# Editing a minibinder against holo-[acyl-carrier-protein] synthase

The starting design is a helical minibinder of 85 residues that sits against holo-[acyl-carrier-protein] synthase from Eubacteriales. All structures and binding outcomes here are computed predictions, and none is an experimental measurement.

Target sequence: MIVGVGTDIVEINRMERICSRQHSLERIFHVQERMLAANDYSKAAGNFAVKEAVVKVFGTGFRQCEPNEIEVGRDSFGKPYVVLHGNAKKQAEQLGIDRIYVSISNTKSVAIGFAVGERKDEIYNDQCRNAED

Starting binder sequence: GLKRKDVRLAVDILKDLIKNMGLTPDSNSKDSTFLVMKIIYDLFKKAEEEKDEKKREELTKEIEKKAKKLNFNMKFLLKEVKKRQ

In silico complex, binder last:
């Protein structure tokens, strides 16, 4: 079942200030994201918008985790996904969030992030896998 | 100039960057950031495969000139190379 949704809009021109400063870049972006963010402000803005959207699913903002703990990558189809680390991962576990689905859209000036938190239904999985465990 | 080890690390870092974009060095993407990364990656790959130190130094100078023309963040790449040593 869906337990939360979040969306955020990030202006691409903000990324020049964030990504040109190594301390800000490293606070905001996971190590796997940093080279991309340092070289492409549009994609950096998209990744940051997704992080903001994810914490809106959590409902706490960045009070319980840092932005670099929400890693944004793209699969072989170019589809964005997140990997949670540290306190972000703990927060998702505490909220019973089993999966987070994300999407990114860009204009020339802004990036839009969207996130949906999902709790997996336990009853159907137990029937198929471990009825007596 | 860059040492042989540093060139190898730069190749690895650029490969990881391309992978984070959902791509490989062989991808047929028209994404402008990928195309820049591919050019820089191919030049570092050529430098990695070069055994002659003088020719490798010449390739390294070519990479620096290309990076400047393409607005590729060479300074950040070299910082990342040093962190992995």
């Amino acid at each position: 079942m869906i337990v939360g949704v979040g969306t955020d809009i990030v202006e691409i021109n903000r990324m020049e200030r964030i990504c040109s400063r190594q301390h800000s870049l490293e606070r905001i972006f996971h190590v796997q994201e940093r080279m991309l963010a340092a070289n492409d402000y549009s994609k950096a803005a998209g990744n940051f918008a997704v992080k903001e959207a994810v914490v809106k699913v959590f409902g706490t903002g960045f009070r319980q985790c840092e932005p670099n703990e929400i890693e944004v990558g793209r699969d072989s189809f170019g589809k964005p996904y997140v990997v949670l680390h540290g306190n972000a991962k703990k927060q998702a576990e505490q909220l019973g969030i089993d999966r987070i689905y994300v999407s990114i859209s860009n204009t020339k000036s802004v990036a839009i992030g969207f996130a949906v938190g999902e709790r997996k239904d336990e009853i159907y999985n137990d029937q198929c896998r471990n009825a007596e465990d | 100039g860059l040492k042989r080890k540093d060139v190898r690390l730069a190749v690895d870092i650029l490969k990881d960057l391309i992978k984070n974009m959902g791509l490989t060095p062989d991808s047929n993407s028209k994404d402008s950031t990928f195309l820049v990364m591919k050019i820089i990656y191919d030049l570092f790959k050529k430098a990695e495969e070069e055994k002659d130190e003088k020719k490798r130094e010449e390739l390294t100078k070519e990479i620096e000139k290309k990076a400047k023309k393409l607005n590729f963040n060479m300074k950040f790449l070299l910082k990342e190379v040093k962190k992995r040593q």

The binder covers a largely helical stretch of the target, from Gln22 to Lys43, and reaches a strand containing Arg74. The target's Met35 and Leu36 offer a greasy patch, met by Ile13, Leu17 and Met21 of the binder's first helix, Phe72 of a loop, and Phe76 and Leu77 of the fourth helix. Around this patch lie polar contacts with the target's Gln22, Glu26, Asn39, Asp40 and Lys43. Each candidate is made from the running best, initially this design, and compared with it.

## D31E/F76Q

As a result of D31E/F76Q, predicted affinity decreases sharply. The binder's loop residue Asp31 forms a salt bridge with the target's Lys43, while its Phe76 rests against the target's Leu25, Arg34, Met35 and Ala38. Glutamate keeps the charge but extends it by a carbon, and glutamine replaces an aromatic ring with a polar amide. The candidate has no reliable pose, and the loss cannot be assigned to either edit.

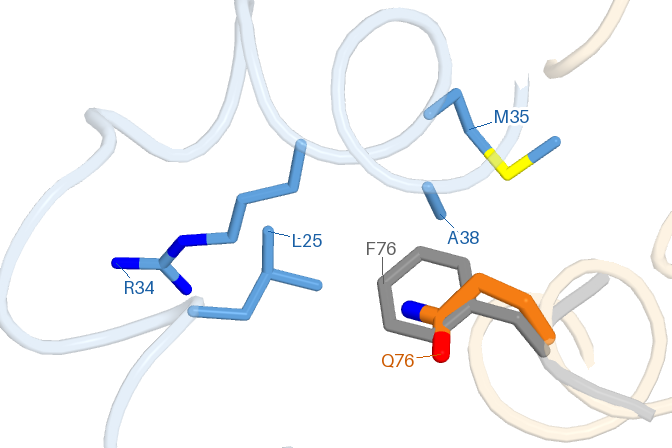
F76Q overlaid on the earlier pose near the target's Leu25, Arg34, Met35 and Ala38, with the old side chain gray, the new one orange and target residues blue. Here and below, any dashes link polar atoms that lie close in one sampled model; the text follows the consensus of the predictions, so the two can differ.

## F72N/K79T

Should F72N/K79T be made, recognition of the target is expected to deteriorate greatly. The binder's Phe72 lies against the target's Met35 and Asn39, and its Lys79, in the fourth helix, hydrogen-bonds to the target's Gln22. Asparagine offers much less nonpolar surface, and threonine has less reach. Either could matter, but no dependable placement emerges to show what they do.

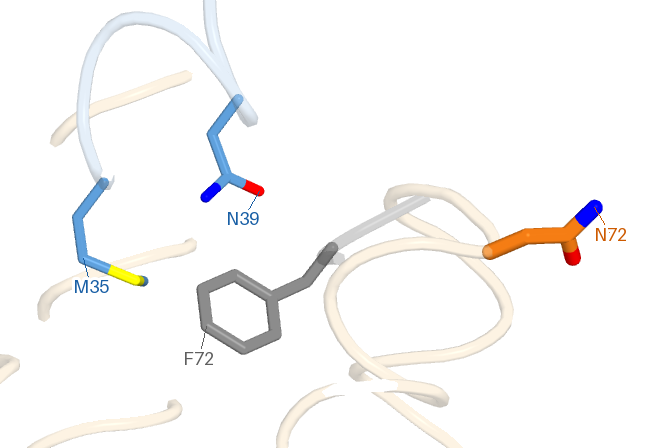
F72N overlaid on the earlier pose beside the target's Met35 and Asn39.

## M37F

Introducing M37F into the binder decreases its predicted affinity. Met37, in the binder's second helix, touches the target's Asn39. Phenylalanine keeps that contact and adds the target's Leu36, so the contacts do not explain the decline. A rigid ring may be harder to accommodate among these particular neighbours than a flexible methionine.

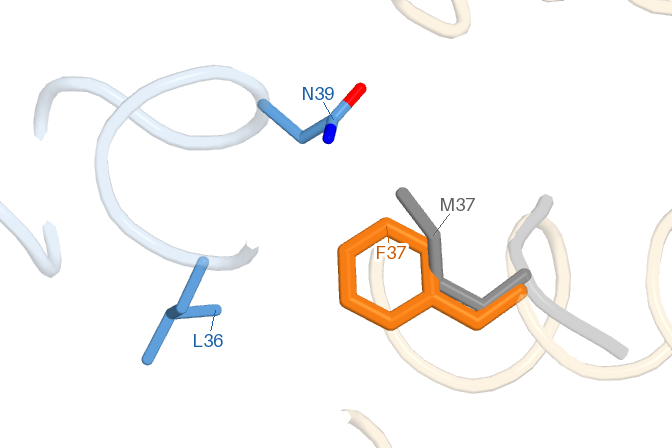
M37F beside the target's Leu36 and Asn39.

## M21Q

The M21Q candidate is predicted to bind more loosely than the running best. The binder's Met21 lies against the target's Leu36 and Lys43. Glutamine retains Leu36, gives up Lys43 and hydrogen-bonds to the target's Arg74, while the binder's Phe34 comes to touch Leu36 and Lys43. The new bond may not repay the cost of placing a polar amide against a hydrophobic surface.

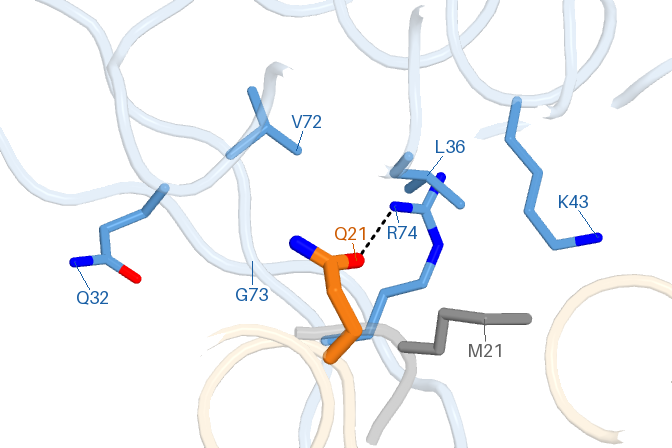
M21Q among the target's Gln32, Leu36, Lys43 and Arg74.

## T33H/F72D

Grafting T33H/F72D onto the running best greatly loosens its modelled grip on the target. Thr33, in the binder's second helix, nestles against the target's Asp40 and hydrogen-bonds to it. Histidine is bulkier and bonds with a different geometry, while aspartate at binder position 72 puts a charge where a ring met the target's Met35. Both are plausible liabilities, but the candidate cannot be placed with confidence and their effects remain entangled.

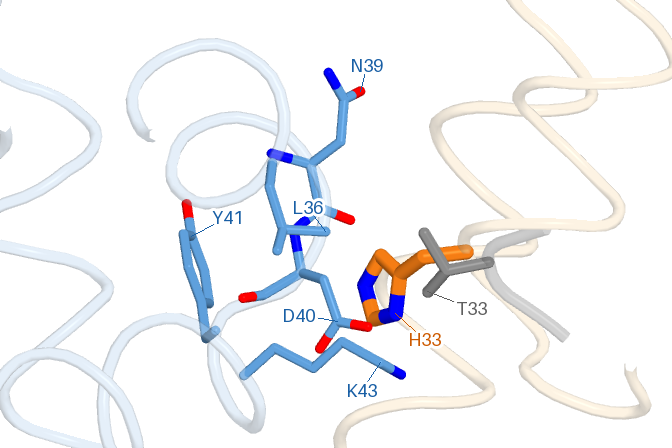
T33H overlaid on the earlier pose near the target's Leu36, Asn39, Asp40 and Lys43.

## D31A

Owing to D31A, the predicted complex weakens severely, and no convincing pose remains. Alanine removes the binder's salt bridge to the target's Lys43, along with a potentially repulsive approach to the target's Asp40. This single edit suggests that the aspartate contributes more than the repulsion costs, through the salt bridge or perhaps by shaping its own loop.

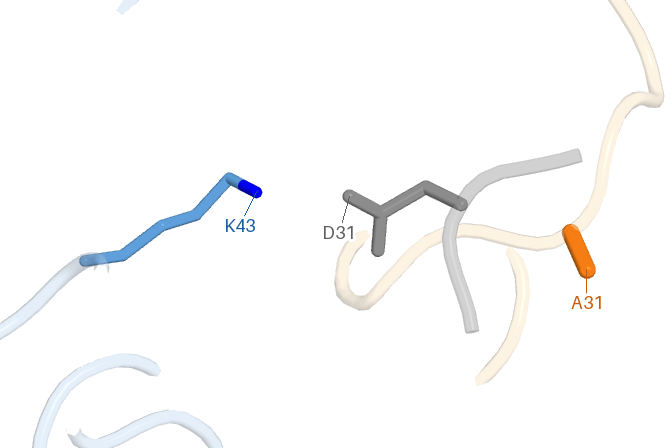
D31A beside the target's Lys43.

## N20Y/G22W

As a result of N20Y/G22W, computed affinity falls steeply. Asn20, in the binder's first helix, hydrogen-bonds to the backbone of the target's Gln32 and makes a backbone-to-backbone bond with its Arg74. The binder's loop residue Gly22 only grazes the target's Arg74, Asp75 and Ser76. Two large rings may crowd this close approach of the chains, although without a trustworthy pose that remains an inference.

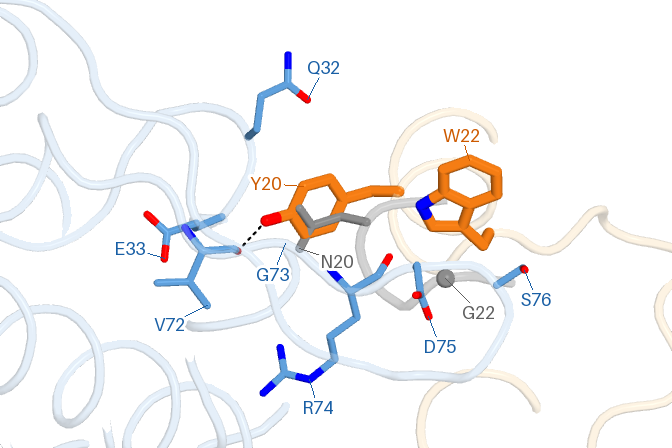
N20Y/G22W near the target's Gln32 and its stretch from Val72 to Ser76.

## L77V/K83E

Should L77V/K83E be made, predicted recognition will deteriorate markedly. In the binder's fourth helix, Leu77 touches the target's Met35, and Lys83 forms a salt bridge with the target's Glu26 despite lying near its Arg34. Valine is shorter than leucine and less suited to helices, while glutamate would set like charges together at Glu26. The pose becomes uncertain, and either edit could be responsible.

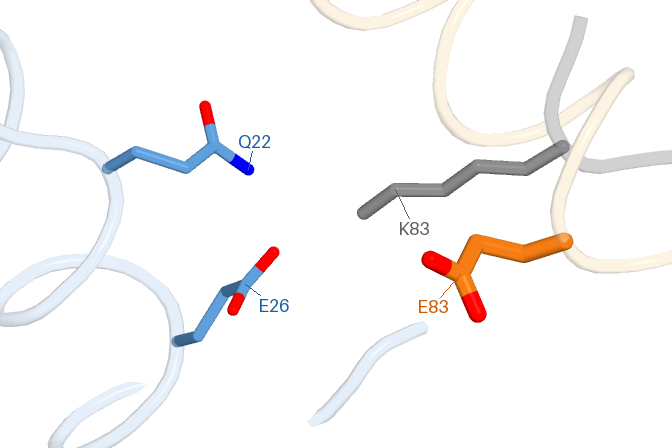
K83E near the target's Gln22 and Glu26.

## L17I/T33D

Introducing L17I/T33D greatly decreases the binder's expected affinity, leaving no well-defined pose. The binder's Leu17 lies against the target's Met35 and Leu36, and isoleucine moves its branch closer to the backbone. Aspartate at binder position 33 replaces a hydrogen-bond donor with a negative charge beside the target's Asp40. Repulsion is a reasonable guess, but neither edit is tested alone.

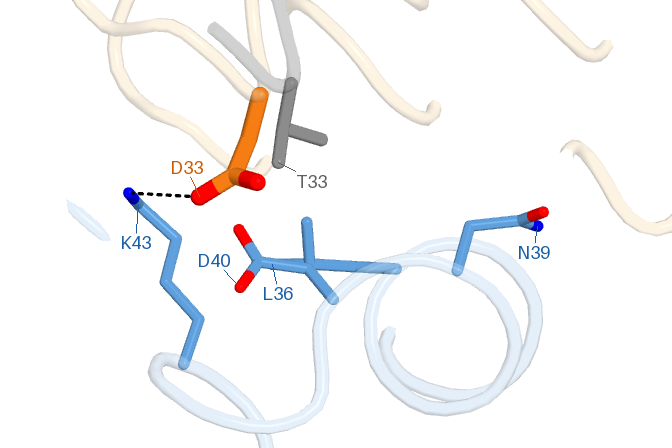
T33D near the target's Leu36, Asn39, Asp40 and Lys43.

## N71V

The N71V candidate is modelled as a much looser binder than the running best, with no reliable placement. The binder's Asn71 merely brushes the target's Asn39, so direct contacts explain little. Asparagine readily adopts turn conformations that valine resists, and the edit may distort the loop carrying the binder's Phe72 and Asn73.

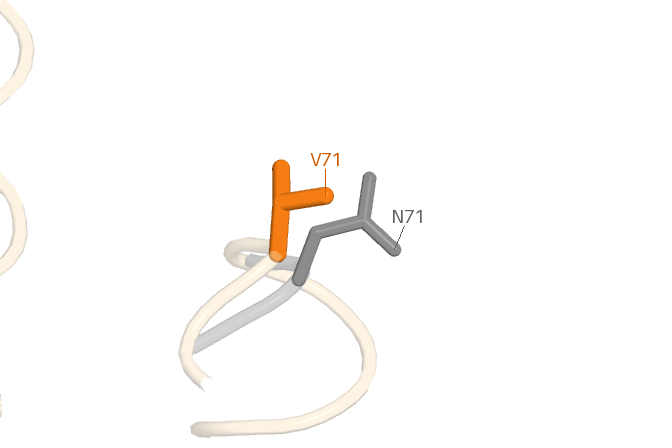
N71V overlaid on the earlier pose, with no target residue near enough to draw.

## I18M

Grafting I18M onto the running best improves its predicted grip. Neither isoleucine nor methionine at this first-helix position makes lasting contact with the target. Nearby, however, the binder's Asn20 gains a hydrogen bond to the backbone of the target's Val72. The unbranched methionine may let the helix settle differently, an indirect benefit. I18M is carried forward as the running best.

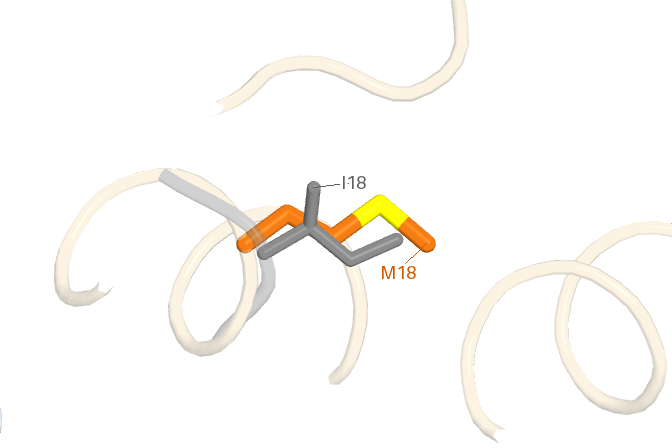
I18M, with no target residue near enough to draw.

## F76Q/K79L

Owing to F76Q/K79L, the modelled complex strengthens. Compared with Phe76, the binder's Gln76 keeps contact with the target's Met35 and Ala38 but loses Leu25 and Arg34. The binder's Lys79 now only skims the target's Gln22, whereas Leu79 packs against it. The binder's Glu80 also comes to touch the target's Met35 and no longer lies near its Glu26.

Better seating of the fourth helix and less charge repulsion may explain the gain, though neither edit can take sole credit. F76Q also appeared in the far weaker prediction for D31E/F76Q, so its company evidently matters. Both edits join I18M in the running best.

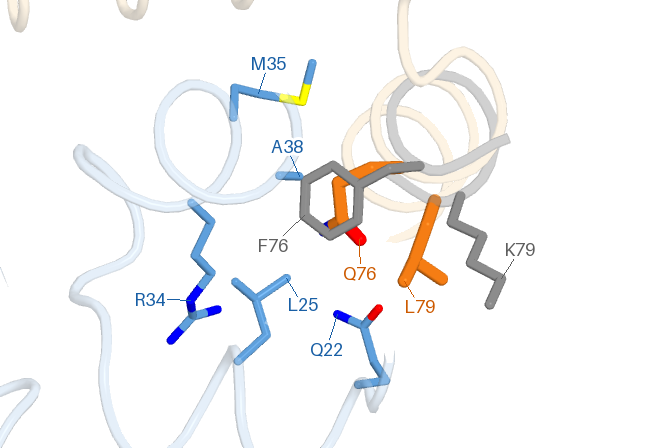
F76Q/K79L against the target's Gln22, Leu25, Arg34, Met35 and Ala38.

## L17S/M37F

As a result of L17S/M37F, predicted affinity increases. The binder's Ser17 keeps the contact Leu17 had with the target's Met35 but relinquishes Leu36. The binder's Met37 has no persistent target contact in the running best, whereas Phe37 reaches Met35, Leu36 and Asn39. The binder's Ile13 and Glu80 lose touch with Met35.

M37F alone lowered predicted affinity in the starting design. One reading is that the small serine makes room for the ring to cover the greasy patch, although the intervening edits could also contribute. Both edits are carried forward.

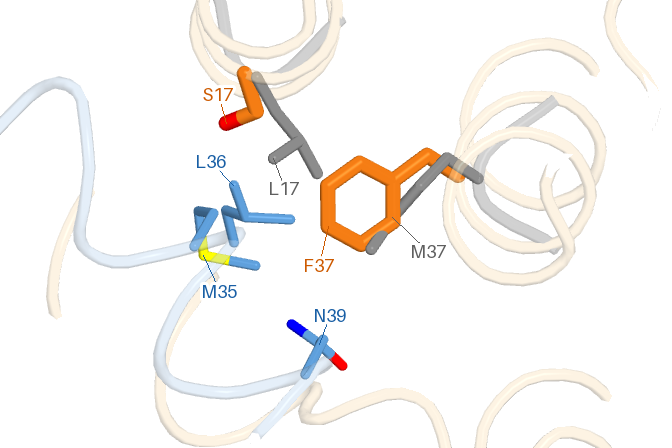
L17S/M37F beside the target's Met35, Leu36 and Asn39.

## N73V/E80Y

Should N73V/E80Y be made, recognition is predicted to deteriorate sharply. The binder's loop residue Asn73 touches the target's Ala38 and hydrogen-bonds to its backbone, while its own backbone bonds to the target's Asn39. Valine's side chain cannot hydrogen-bond. The binder's Glu80 only grazes the target's Val31, Arg34 and Met35, where tyrosine would add bulk. No credible pose remains, and the two effects cannot be separated.

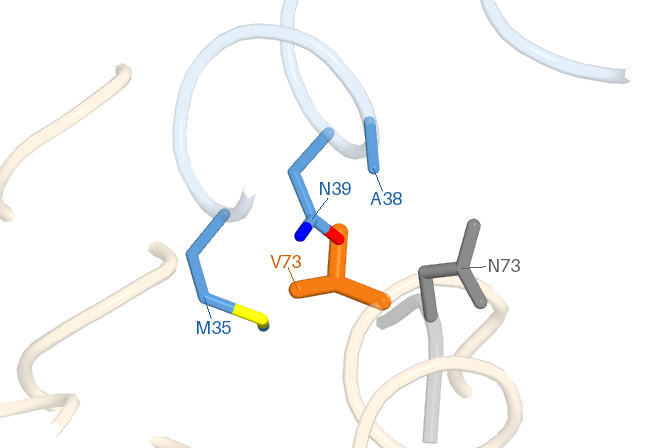
N73V overlaid on the earlier pose near the target's Met35, Ala38 and Asn39.

## F72L

Introducing F72L into the binder greatly decreases its computed affinity. The binder's Phe72 rests on the target's Met35 and Asn39, but Leu72 holds no steady contact. The losses spread: the binder's Asn20 and Gly22 lose their bonds to the backbone of the target's Val72 and Arg74, respectively, and its Phe37 leaves the target's Leu36. Hydrophobicity alone seems insufficient here, and the ring's size and shape probably help seat the whole binder.

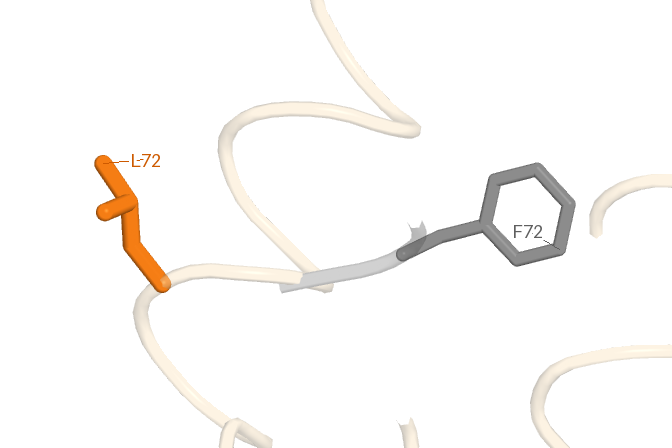
F72L with the old binder laid onto the new pose and no target residue near enough to draw.

## D31E/L77V

The D31E/L77V candidate is expected to bind far more loosely than the running best. Glutamate lengthens the binder side chain that pairs with the target's Lys43, and valine shortens the one that touches its Met35. No confident placement results. Each edit has now appeared in two pairs with much weaker predictions, which casts suspicion on both without isolating either.

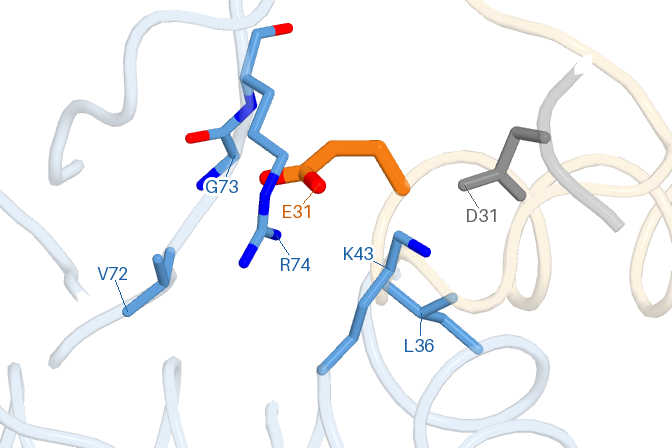
D31E overlaid on the earlier pose near the target's Leu36, Lys43 and Arg74.

## The resulting design

The best design overall carries L17S/I18M/M37F/F76Q/K79L. Its interface is modelled with confidence, and it is predicted to bind far better than the starting design.

Final binder sequence: GLKRKDVRLAVDILKDSMKNMGLTPDSNSKDSTFLVFKIIYDLFKKAEEEKDEKKREELTKEIEKKAKKLNFNMKQLLLEVKKRQ

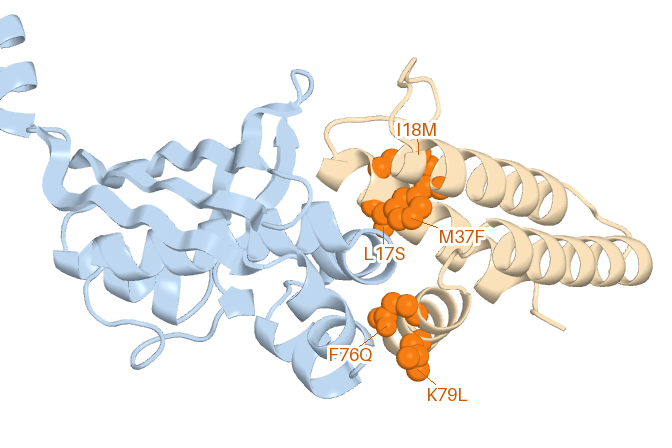
The whole final complex, with the target pale blue, the binder pale orange and side chains that differ from the start as orange spheres.

## What the target wants from a binder

The predictions favor nonpolar cover over the target's Met35 and Leu36, supplied by the binder's Met21, Phe37, Phe72 and Leu77. Single edits support phenylalanine over leucine at binder position 72 and methionine over glutamine at 21. Phe37 is favored in a design that also has the small Ser17, and Gln76 in company with Leu79, which meets the target's Gln22. Away from the target, Met18 appears to help indirectly.

Around that patch, the predictions favor matched polar groups, most clearly the binder's Asp31 opposite the target's Lys43. On evidence from paired edits only, they also favor keeping the binder's Thr33 for the target's Asp40, Lys83 for Glu26, Asn73 for the backbone of Ala38, and Asn20 and Gly22 for the strand from Val72 to Arg74. They discourage removing the charge at binder position 31 and putting valine in the loop at 71. More tentatively, they argue against bulky rings beside the target's strand and new acidic groups facing its Glu26 or Asp40.